Researcher: The target is a type II toxin-antitoxin system RelE/ParE family toxin from Verrucomicrobiota, and the binder is a nanobody.

Target sequence: MSRTLLYHSAIQREIRGILNYYEDISEQLADDFWDELTSAFDYARRFPFLHHFDPSGRRRCNLKRFPYHFLFLVTDLEIKVTVVRHNSRNPDYGALRR

Starting design: QVKLEESGGGLVQAGGSLRLSCAASGSTFRIVLLGWFRQAPGKEREFVADINSGNGITYYADSVKGRFTIYRDNYKNTVYLQMNSLKPEDTAVYYCNALVRGGYRDYWGQGTQVTVSS

This is the structural model for those sequences.
Amino acid sequence: MSRTLLYHSAIQREIRGILNYYEDISEQLADDFWDELTSAFDYARRFPFLHHFDPSGRRRCNLKRFPYHFLFLVTDLEIKVTVVRHNSRNPDYGALRR
Amino acid sequence: QVKLEESGGGLVQAGGSLRLSCAASGSTFRIVLLGWFRQAPGKEREFVADINSGNGITYYADSVKGRFTIYRDNYKNTVYLQMNSLKPEDTAVYYCNALVRGGYRDYWGQGTQVTVSS
């Protein structure tokens, strides 16, 4: 155990919006997205420095199966997820959140 | 299908501590997140903390980091929120929340009042 996971206040809405989108296609897709996202959050928490930088200067984790990524900040004690967004979303969306 | 019952709220002086409890019953095997939101008068309900039911990983709002700790019991049907170093701005109704597979719908408890006096 090392770092605490934190969310920016917008993350809950972003995740729920994506889950609703996939649920309308199929329950299995929503489940698969949730499982991959939360595994990716855990991987970023455990191995933050294995993640490349986005042009915004934040660390980035791309999902493998789904066209989404998240950006995060790293400190000695914490990982803060600041945005979860579609790969085609305007790269300025959520990029400067603290 | 999922019922959430909170307890542990009350009046406490600034700097004090409280522990909230939330017991989940019903179709609890479908819960993917179990945790807490809060709503102060005149404000929108805001996220506080939750636990992923599958892997036990905890998540916090930035505003409570280092002061609040979320954890669960051995049976994983009860979640606790230990609130330390309480401030007047923590005054709110605290709601237990579960996010549930098969629609990814939120279920809510009735809420428990936390009041922090100066």
């Amino acid at each position: 155990m090392s770092r605490t996971l934190l969310y920016h206040s917008a993350i809950q809405r972003e995740i729920r919006g994506i889950l609703n989108y996939y649920e309308d296609i199929s329950e299995q897709l929503a489940d698969d997205f949730w499982d991959e996202l939360t595994s990716a959050f855990d991987y970023a928490r455990r191995f933050p420095f294995l993640h490349h930088f986005d042009p915004s200067g934040r660390r980035r984790c791309n999902l493998k199966r789904f066209p989404y990524h998240f950006l995060f900040l790293v400190t000695d004690l914490e990982i803060k997820v600041t945005v979860v967004r579609h790969n085609s979303r305007n790269p300025d969306y959520g990029a400067l959140r603290r | 299908q999922v019922k959430l019952e909170e307890s542990g709220g009350g009046l406490v002086q600034a700097g004090g501590s409280l522990r909230l409890s939330c017991a989940a019953s019903g179709s609890t095997f479908r819960i993917v997140l179990l945790g807490w939101f809060r709503q102060a008068p005149g404000k929108e309900r805001e996220f506080v903390a939750d636990i992923n039911s599958g892997n036990g990983i905890t998540y916090y709002a930035d505003s409570v980091k280092g002061r609040f700790t979320i954890y669960r019991d051995n049976y994983k049907n009860t979640v606790y929120l230990q609130m330390n170093s309480l401030k007047p701005e923590d005054t709110a109704v605290y709601y237990c929340n579960a996010l549930v597979r098969g629609g990814y719908r939120d279920y809510w408890g009735q809420g428990t009042q936390v009041t922090v006096s100066s």

Numbering runs sequentially along each chain, without an antibody scheme. How does the nanobody sit?

Modeller: Every structure and outcome here is a computed prediction, with nothing measured in a lab. The binder's Y60 pairs its backbone with a target strand at L5 and Y7, while Y59, in CDR2, lies against target L5, Y7 and F41. Binder V32 and L33 from CDR1 and L99 and Y104 from CDR3 gather around W34 on a target helix. Salt bridges flank these patches.

Researcher: Would you expect Y59S to help this binder engage the target?

Modeller: No, it should hinder engagement severely. The model cannot place the variant reliably. Serine is small and polar, so it probably leaves bare the hydrophobic surface of target L5, Y7 and F41 that the ring covers.

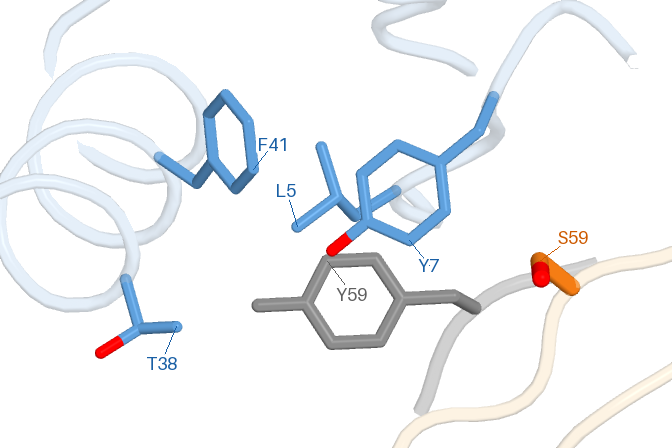
Y59S beside target L5, Y7 and F41, with the old side chain gray, the new one orange and target residues blue. These views use one predicted model apiece and draw its polar contacts as dashes; the text follows the consensus of the predictions, so the two can differ.

Researcher: Will Y59W let the binder engage the target more strongly?

Modeller: No, far less strongly, by prediction, and again without a dependable pose. Tryptophan is aromatic too, but its double ring may be too bulky between the target's strand and F41. We keep the starting design.

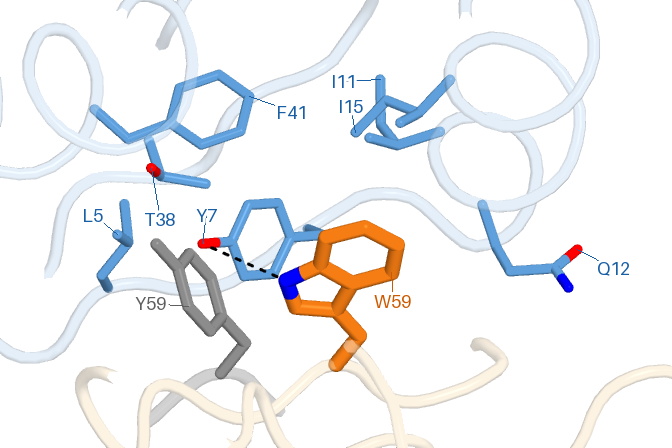
Y59W among target L5, Y7, I11 and F41.

Researcher: Claim: the I57V variant and the best design so far bind about equally. True or false?

Modeller: True, as modelled, so I57 stays. This CDR2 isoleucine rests against target D42, whereas the shorter valine only grazes target L5 and D42. That contact seems to contribute little.

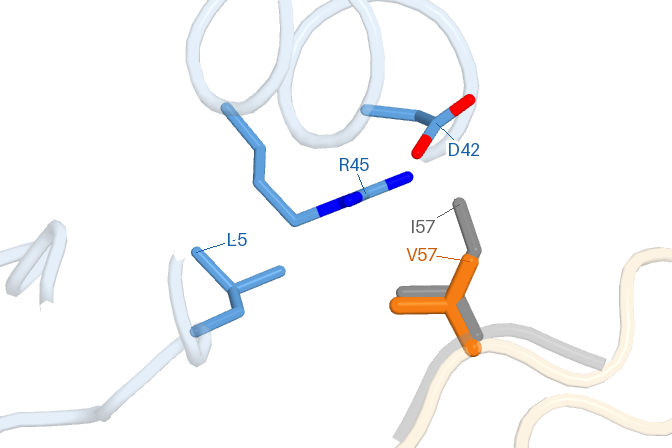
I57V near target L5, D42 and R45.

Researcher: Suppose someone swaps in V32I. Is that an upgrade for binding?

Modeller: No, a predicted downgrade, and it is dropped. Either side chain touches target W34, but with isoleucine the binder's L99 loses its own contact with that ring. The extra carbon may crowd a snug cluster.

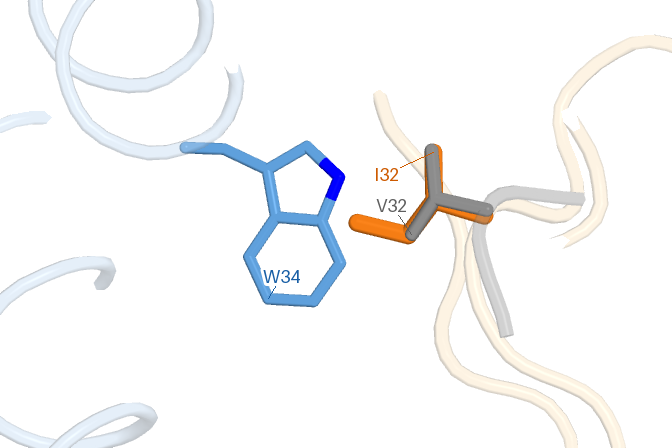
V32I beside target W34.

Researcher: Would you expect Y59F to help?

Modeller: Yes, it should help greatly, and it becomes the best design so far. Phenylalanine keeps the contacts with target L5, Y7 and F41 and adds L6. Only the hydroxyl is removed, which suggests that this hydrophobic site suits the ring but accommodates a polar tip poorly.

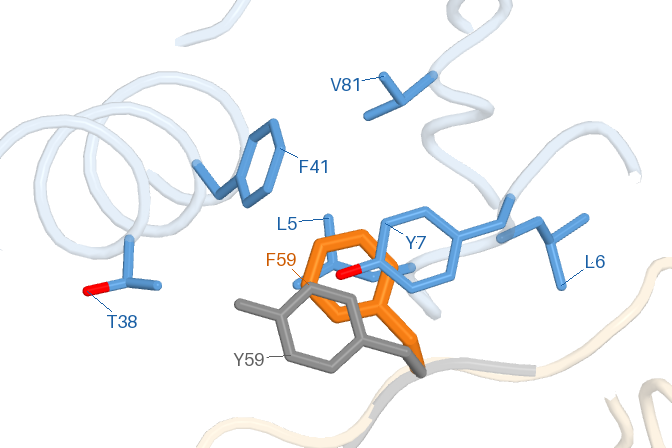
Y59F with target L5, L6, Y7 and F41.

Researcher: Will adding N97E make engagement stronger?

Modeller: No, it is predicted to be much weaker, and N97 stays. This CDR3 asparagine hydrogen-bonds to target R16. Glutamate might seem a natural partner for arginine, yet no reliable pose emerges. Perhaps it is too long, or its charge is costly to bury.

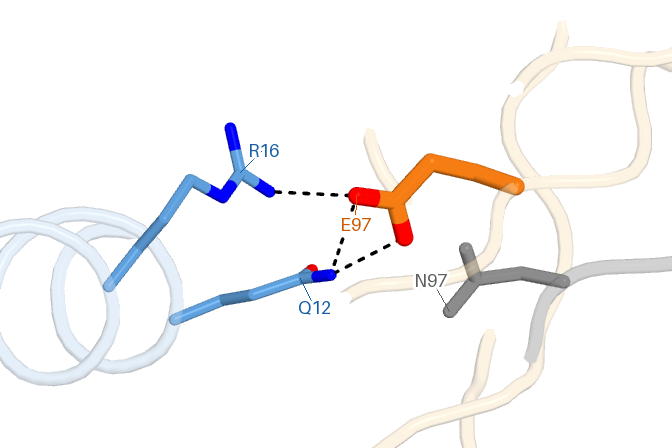
N97E near target Q12 and R16.

Researcher: Claim: Y104F leaves binding about the same. True or false?

Modeller: False; predicted binding is far worse, so we keep Y104. Its ring lies against target L19, A30 and W34, and it hydrogen-bonds to target D31. The variant's placement is uncertain, but losing that bond is the likely cost. Unlike at position 59, this hydroxyl appears to have a useful partner.

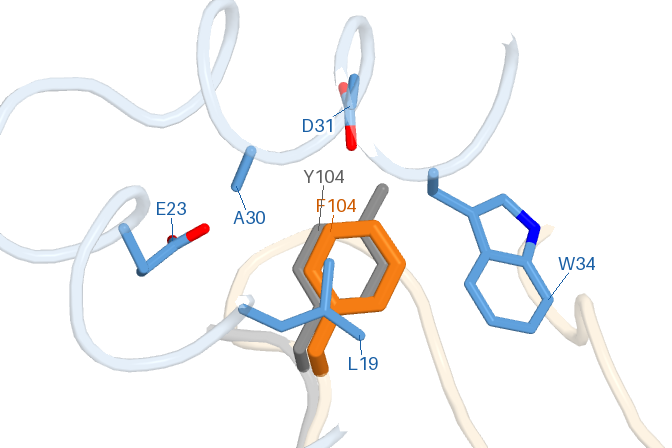
Y104F among target L19, A30, D31 and W34.

Researcher: Suppose the next step is L33V+D50A. Is that an upgrade?

Modeller: No, a large predicted downgrade, with no trustworthy pose, and both mutations are dropped. Binder L33 touches target W34, and binder D50 hydrogen-bonds to target Q12. Valine has less reach and alanine's side chain cannot hydrogen-bond, so either or both could be responsible.

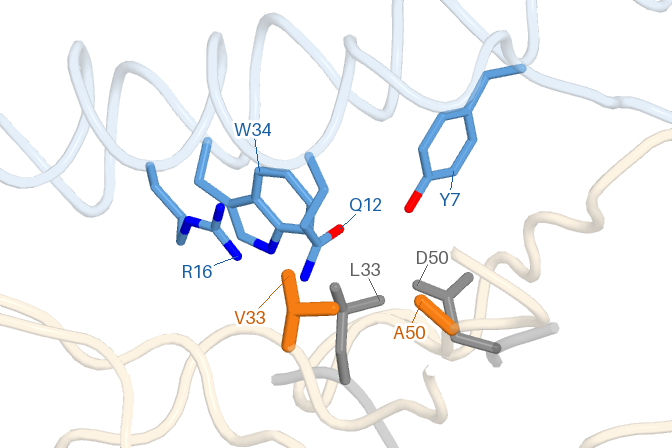
L33V+D50A with target Y7, Q12, R16 and W34.

Researcher: Would you expect I57Y to help engagement?

Modeller: No, it should hinder it badly, so I57 remains. Where isoleucine meets target D42, tyrosine touches and hydrogen-bonds to both D42 and R45, and binder D106 gains contact with target R16. But binder F59 loses target L6, and binder Y60 loses target T4 and its backbone bond to L5. The bulky ring seems to gain local bonds at the expense of strand pairing.

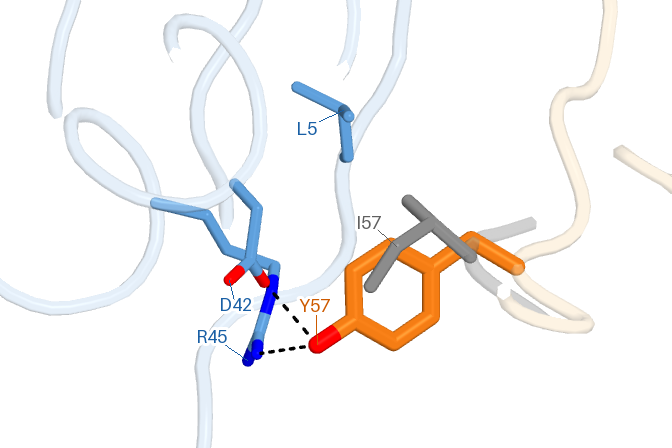
I57Y near target L5, D42 and R45.

Researcher: Will I57L+G102R let the binder engage more strongly?

Modeller: Yes, more strongly in the model, and both join Y59F in the best design so far. Leucine keeps target D42 and also reaches L5 and F41. In CDR3, glycine only skims target E23 and E27, while arginine settles against E27, an acidic neighbor suited to its charge. Binder N55 also gains a hydrogen bond to the backbone of target T38. Neither mutation is tried alone, so the credit cannot be divided.

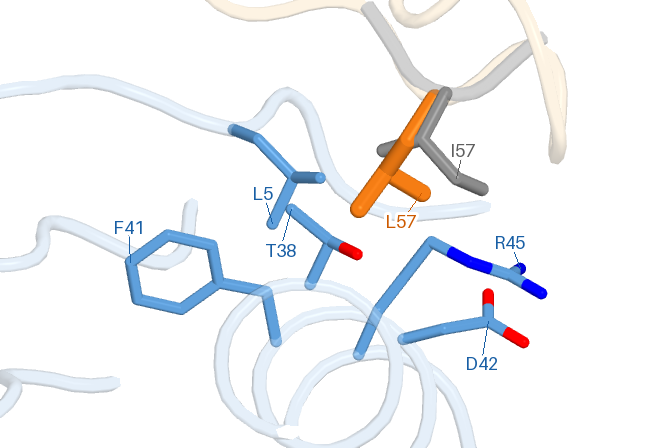
I57L with target L5, T38, F41 and D42.

Researcher: Claim: V32P+G103F and the best design so far bind about equally. True or false?

Modeller: False; the variant is expected to bind far worse and is set aside. Binder V32 touches target W34, and the backbone of binder G103 hydrogen-bonds to target E23. Proline restricts the backbone and phenylalanine adds bulk where glycine has none, so either loop could be distorted. With no convincing pose, the cause stays open.

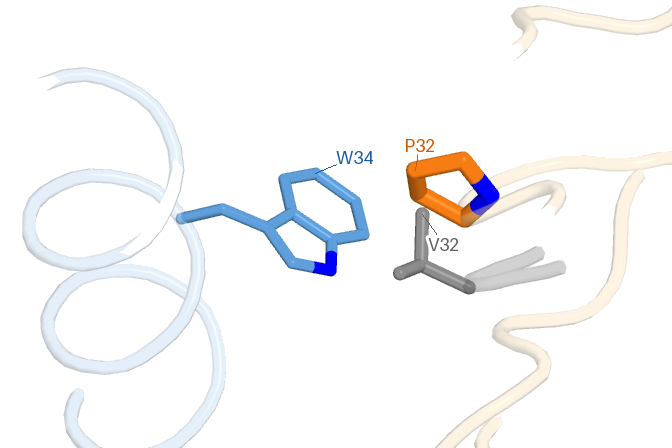
V32P beside target W34.

Researcher: Suppose someone swaps in F59I. Is that an upgrade?

Modeller: No, a predicted downgrade, so F59 stays. Isoleucine still meets target L5, L6 and Y7 but misses F41 and V81. Binder L57 also loses target F41, and binder N55 its bond to target T38. Being hydrophobic is apparently not enough without the ring's reach.

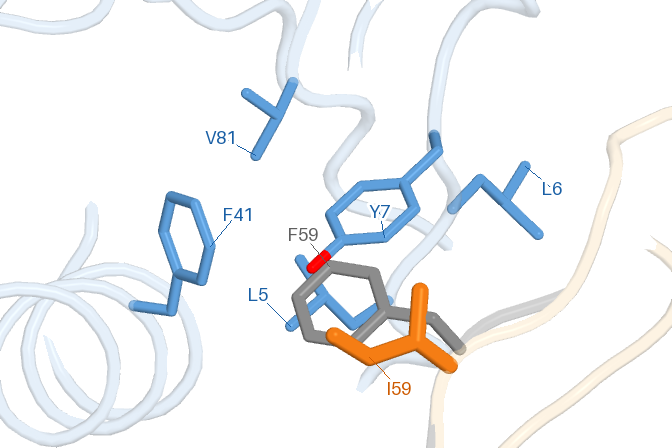
F59I among target L5, L6, Y7, F41 and V81.

Researcher: Would you expect F59Y+L99Y to help?

Modeller: No, it should hinder engagement greatly, and neither is kept. Binder F59 spans the target's strand, F41 and V81, while binder L99 sits against target R16 and W34. The variant cannot be placed with confidence. The restored hydroxyl probably hurts, and a tyrosine at 99 may cause crowding, but this step cannot separate them.

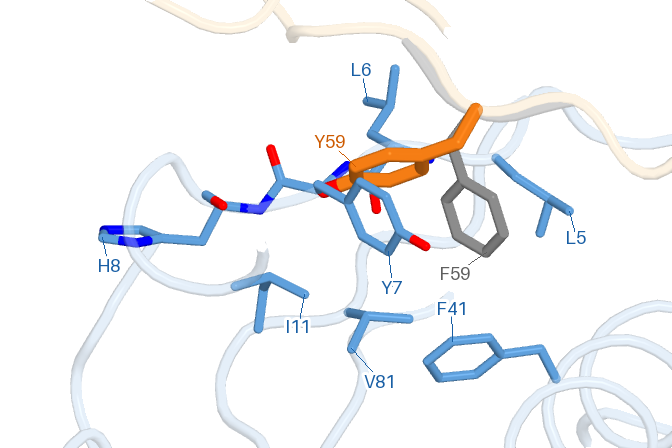
F59Y, with the variant laid onto the earlier design's pose, near target L5, Y7, F41 and V81.

Researcher: Will N52I strengthen engagement?

Modeller: Yes, it is predicted to, and it enters the best design so far. This CDR2 asparagine hardly reaches target W34 and T38, whereas isoleucine nestles against both, plausibly extending the hydrophobic cluster. A close approach between like charges, binder D62 and target E78, also disappears, which may contribute.

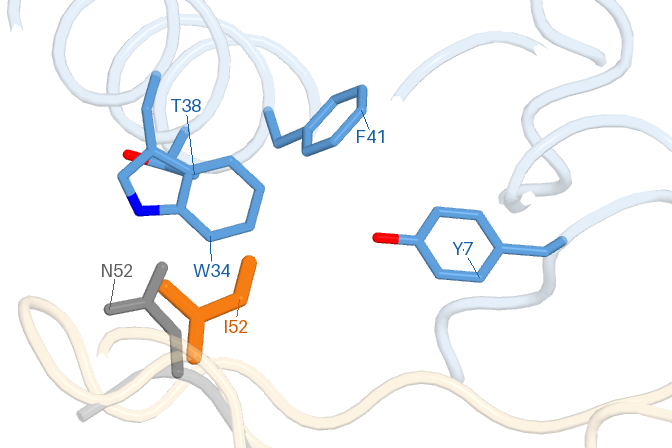
N52I with target Y7, W34, T38 and F41.

Researcher: Claim: on this background, F59Y alone leaves binding about equal. True or false?

Modeller: False; modelled binding is worse, and F59 stays. Tyrosine holds target L5, Y7 and F41 but loses L6. Binder I52 slips off target W34 and binder L57 off target F41, although binder D106 gains contact with target R16. The hydroxyl seems to unsettle the neighboring packing too.

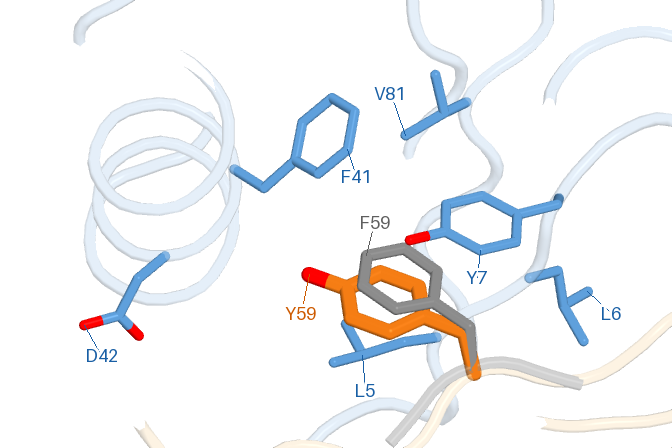
F59Y beside target L5, L6, Y7 and F41.

Researcher: Suppose someone swaps in R105H. Is that an upgrade?

Modeller: No, the prediction is more of a wash, and R105 stays. Neither side chain makes lasting contact with the target from this CDR3 position, which probably explains the indifference.

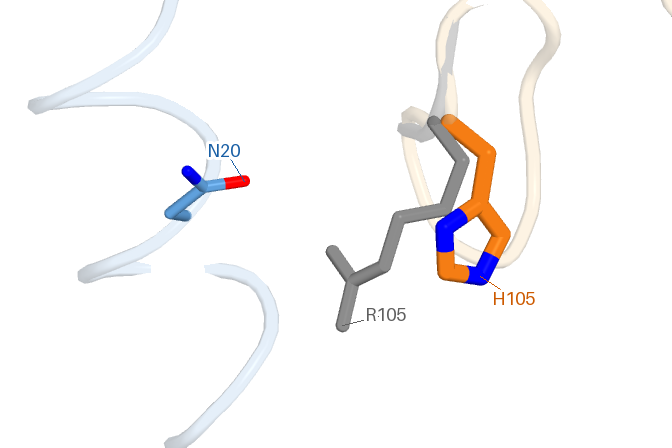
R105H near target N20.

Researcher: Which design is best overall?

Modeller: The one carrying N52I+I57L+Y59F+G102R. It is predicted to bind far better than the start, and its interface is modelled with confidence.

Final design: QVKLEESGGGLVQAGGSLRLSCAASGSTFRIVLLGWFRQAPGKEREFVADIISGNGLTFYADSVKGRFTIYRDNYKNTVYLQMNSLKPEDTAVYYCNALVRRGYRDYWGQGTQVTVSS

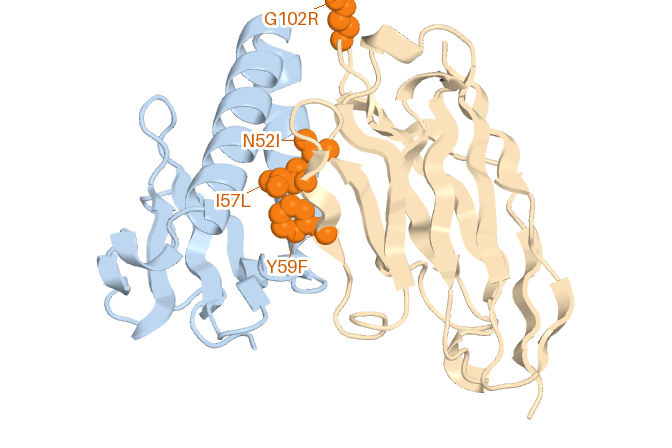
The whole final complex, with the target pale blue, the binder pale orange and side chains that differ from the start as orange spheres.

Researcher: What does this target want from a binder?

Modeller: The predictions favor closely fitted hydrophobic side chains on two patches. Against the target's L5 to Y7 strand and F41, they favor phenylalanine at binder 59, with Y60's backbone pairing intact. Around target W34, they favor isoleucine at binder 52 alongside V32, L33, L99 and Y104. Leucine at 57 and arginine at 102 are favored as a pair.

They also favor keeping the hydrogen bonds from binder Y104 to target D31 and binder N97 to target R16. The best design retains binder D50's bond to target Q12 and binder G103's backbone bond to target E23, though neither is probed alone, plus untested salt bridges from binder D62, K65, R101 and D106.

The predictions argue against a hydroxyl, a double ring or a smaller side chain at 59, tyrosine at 57, extra bulk at 32, glutamate at 97 and removing the hydroxyl at 104.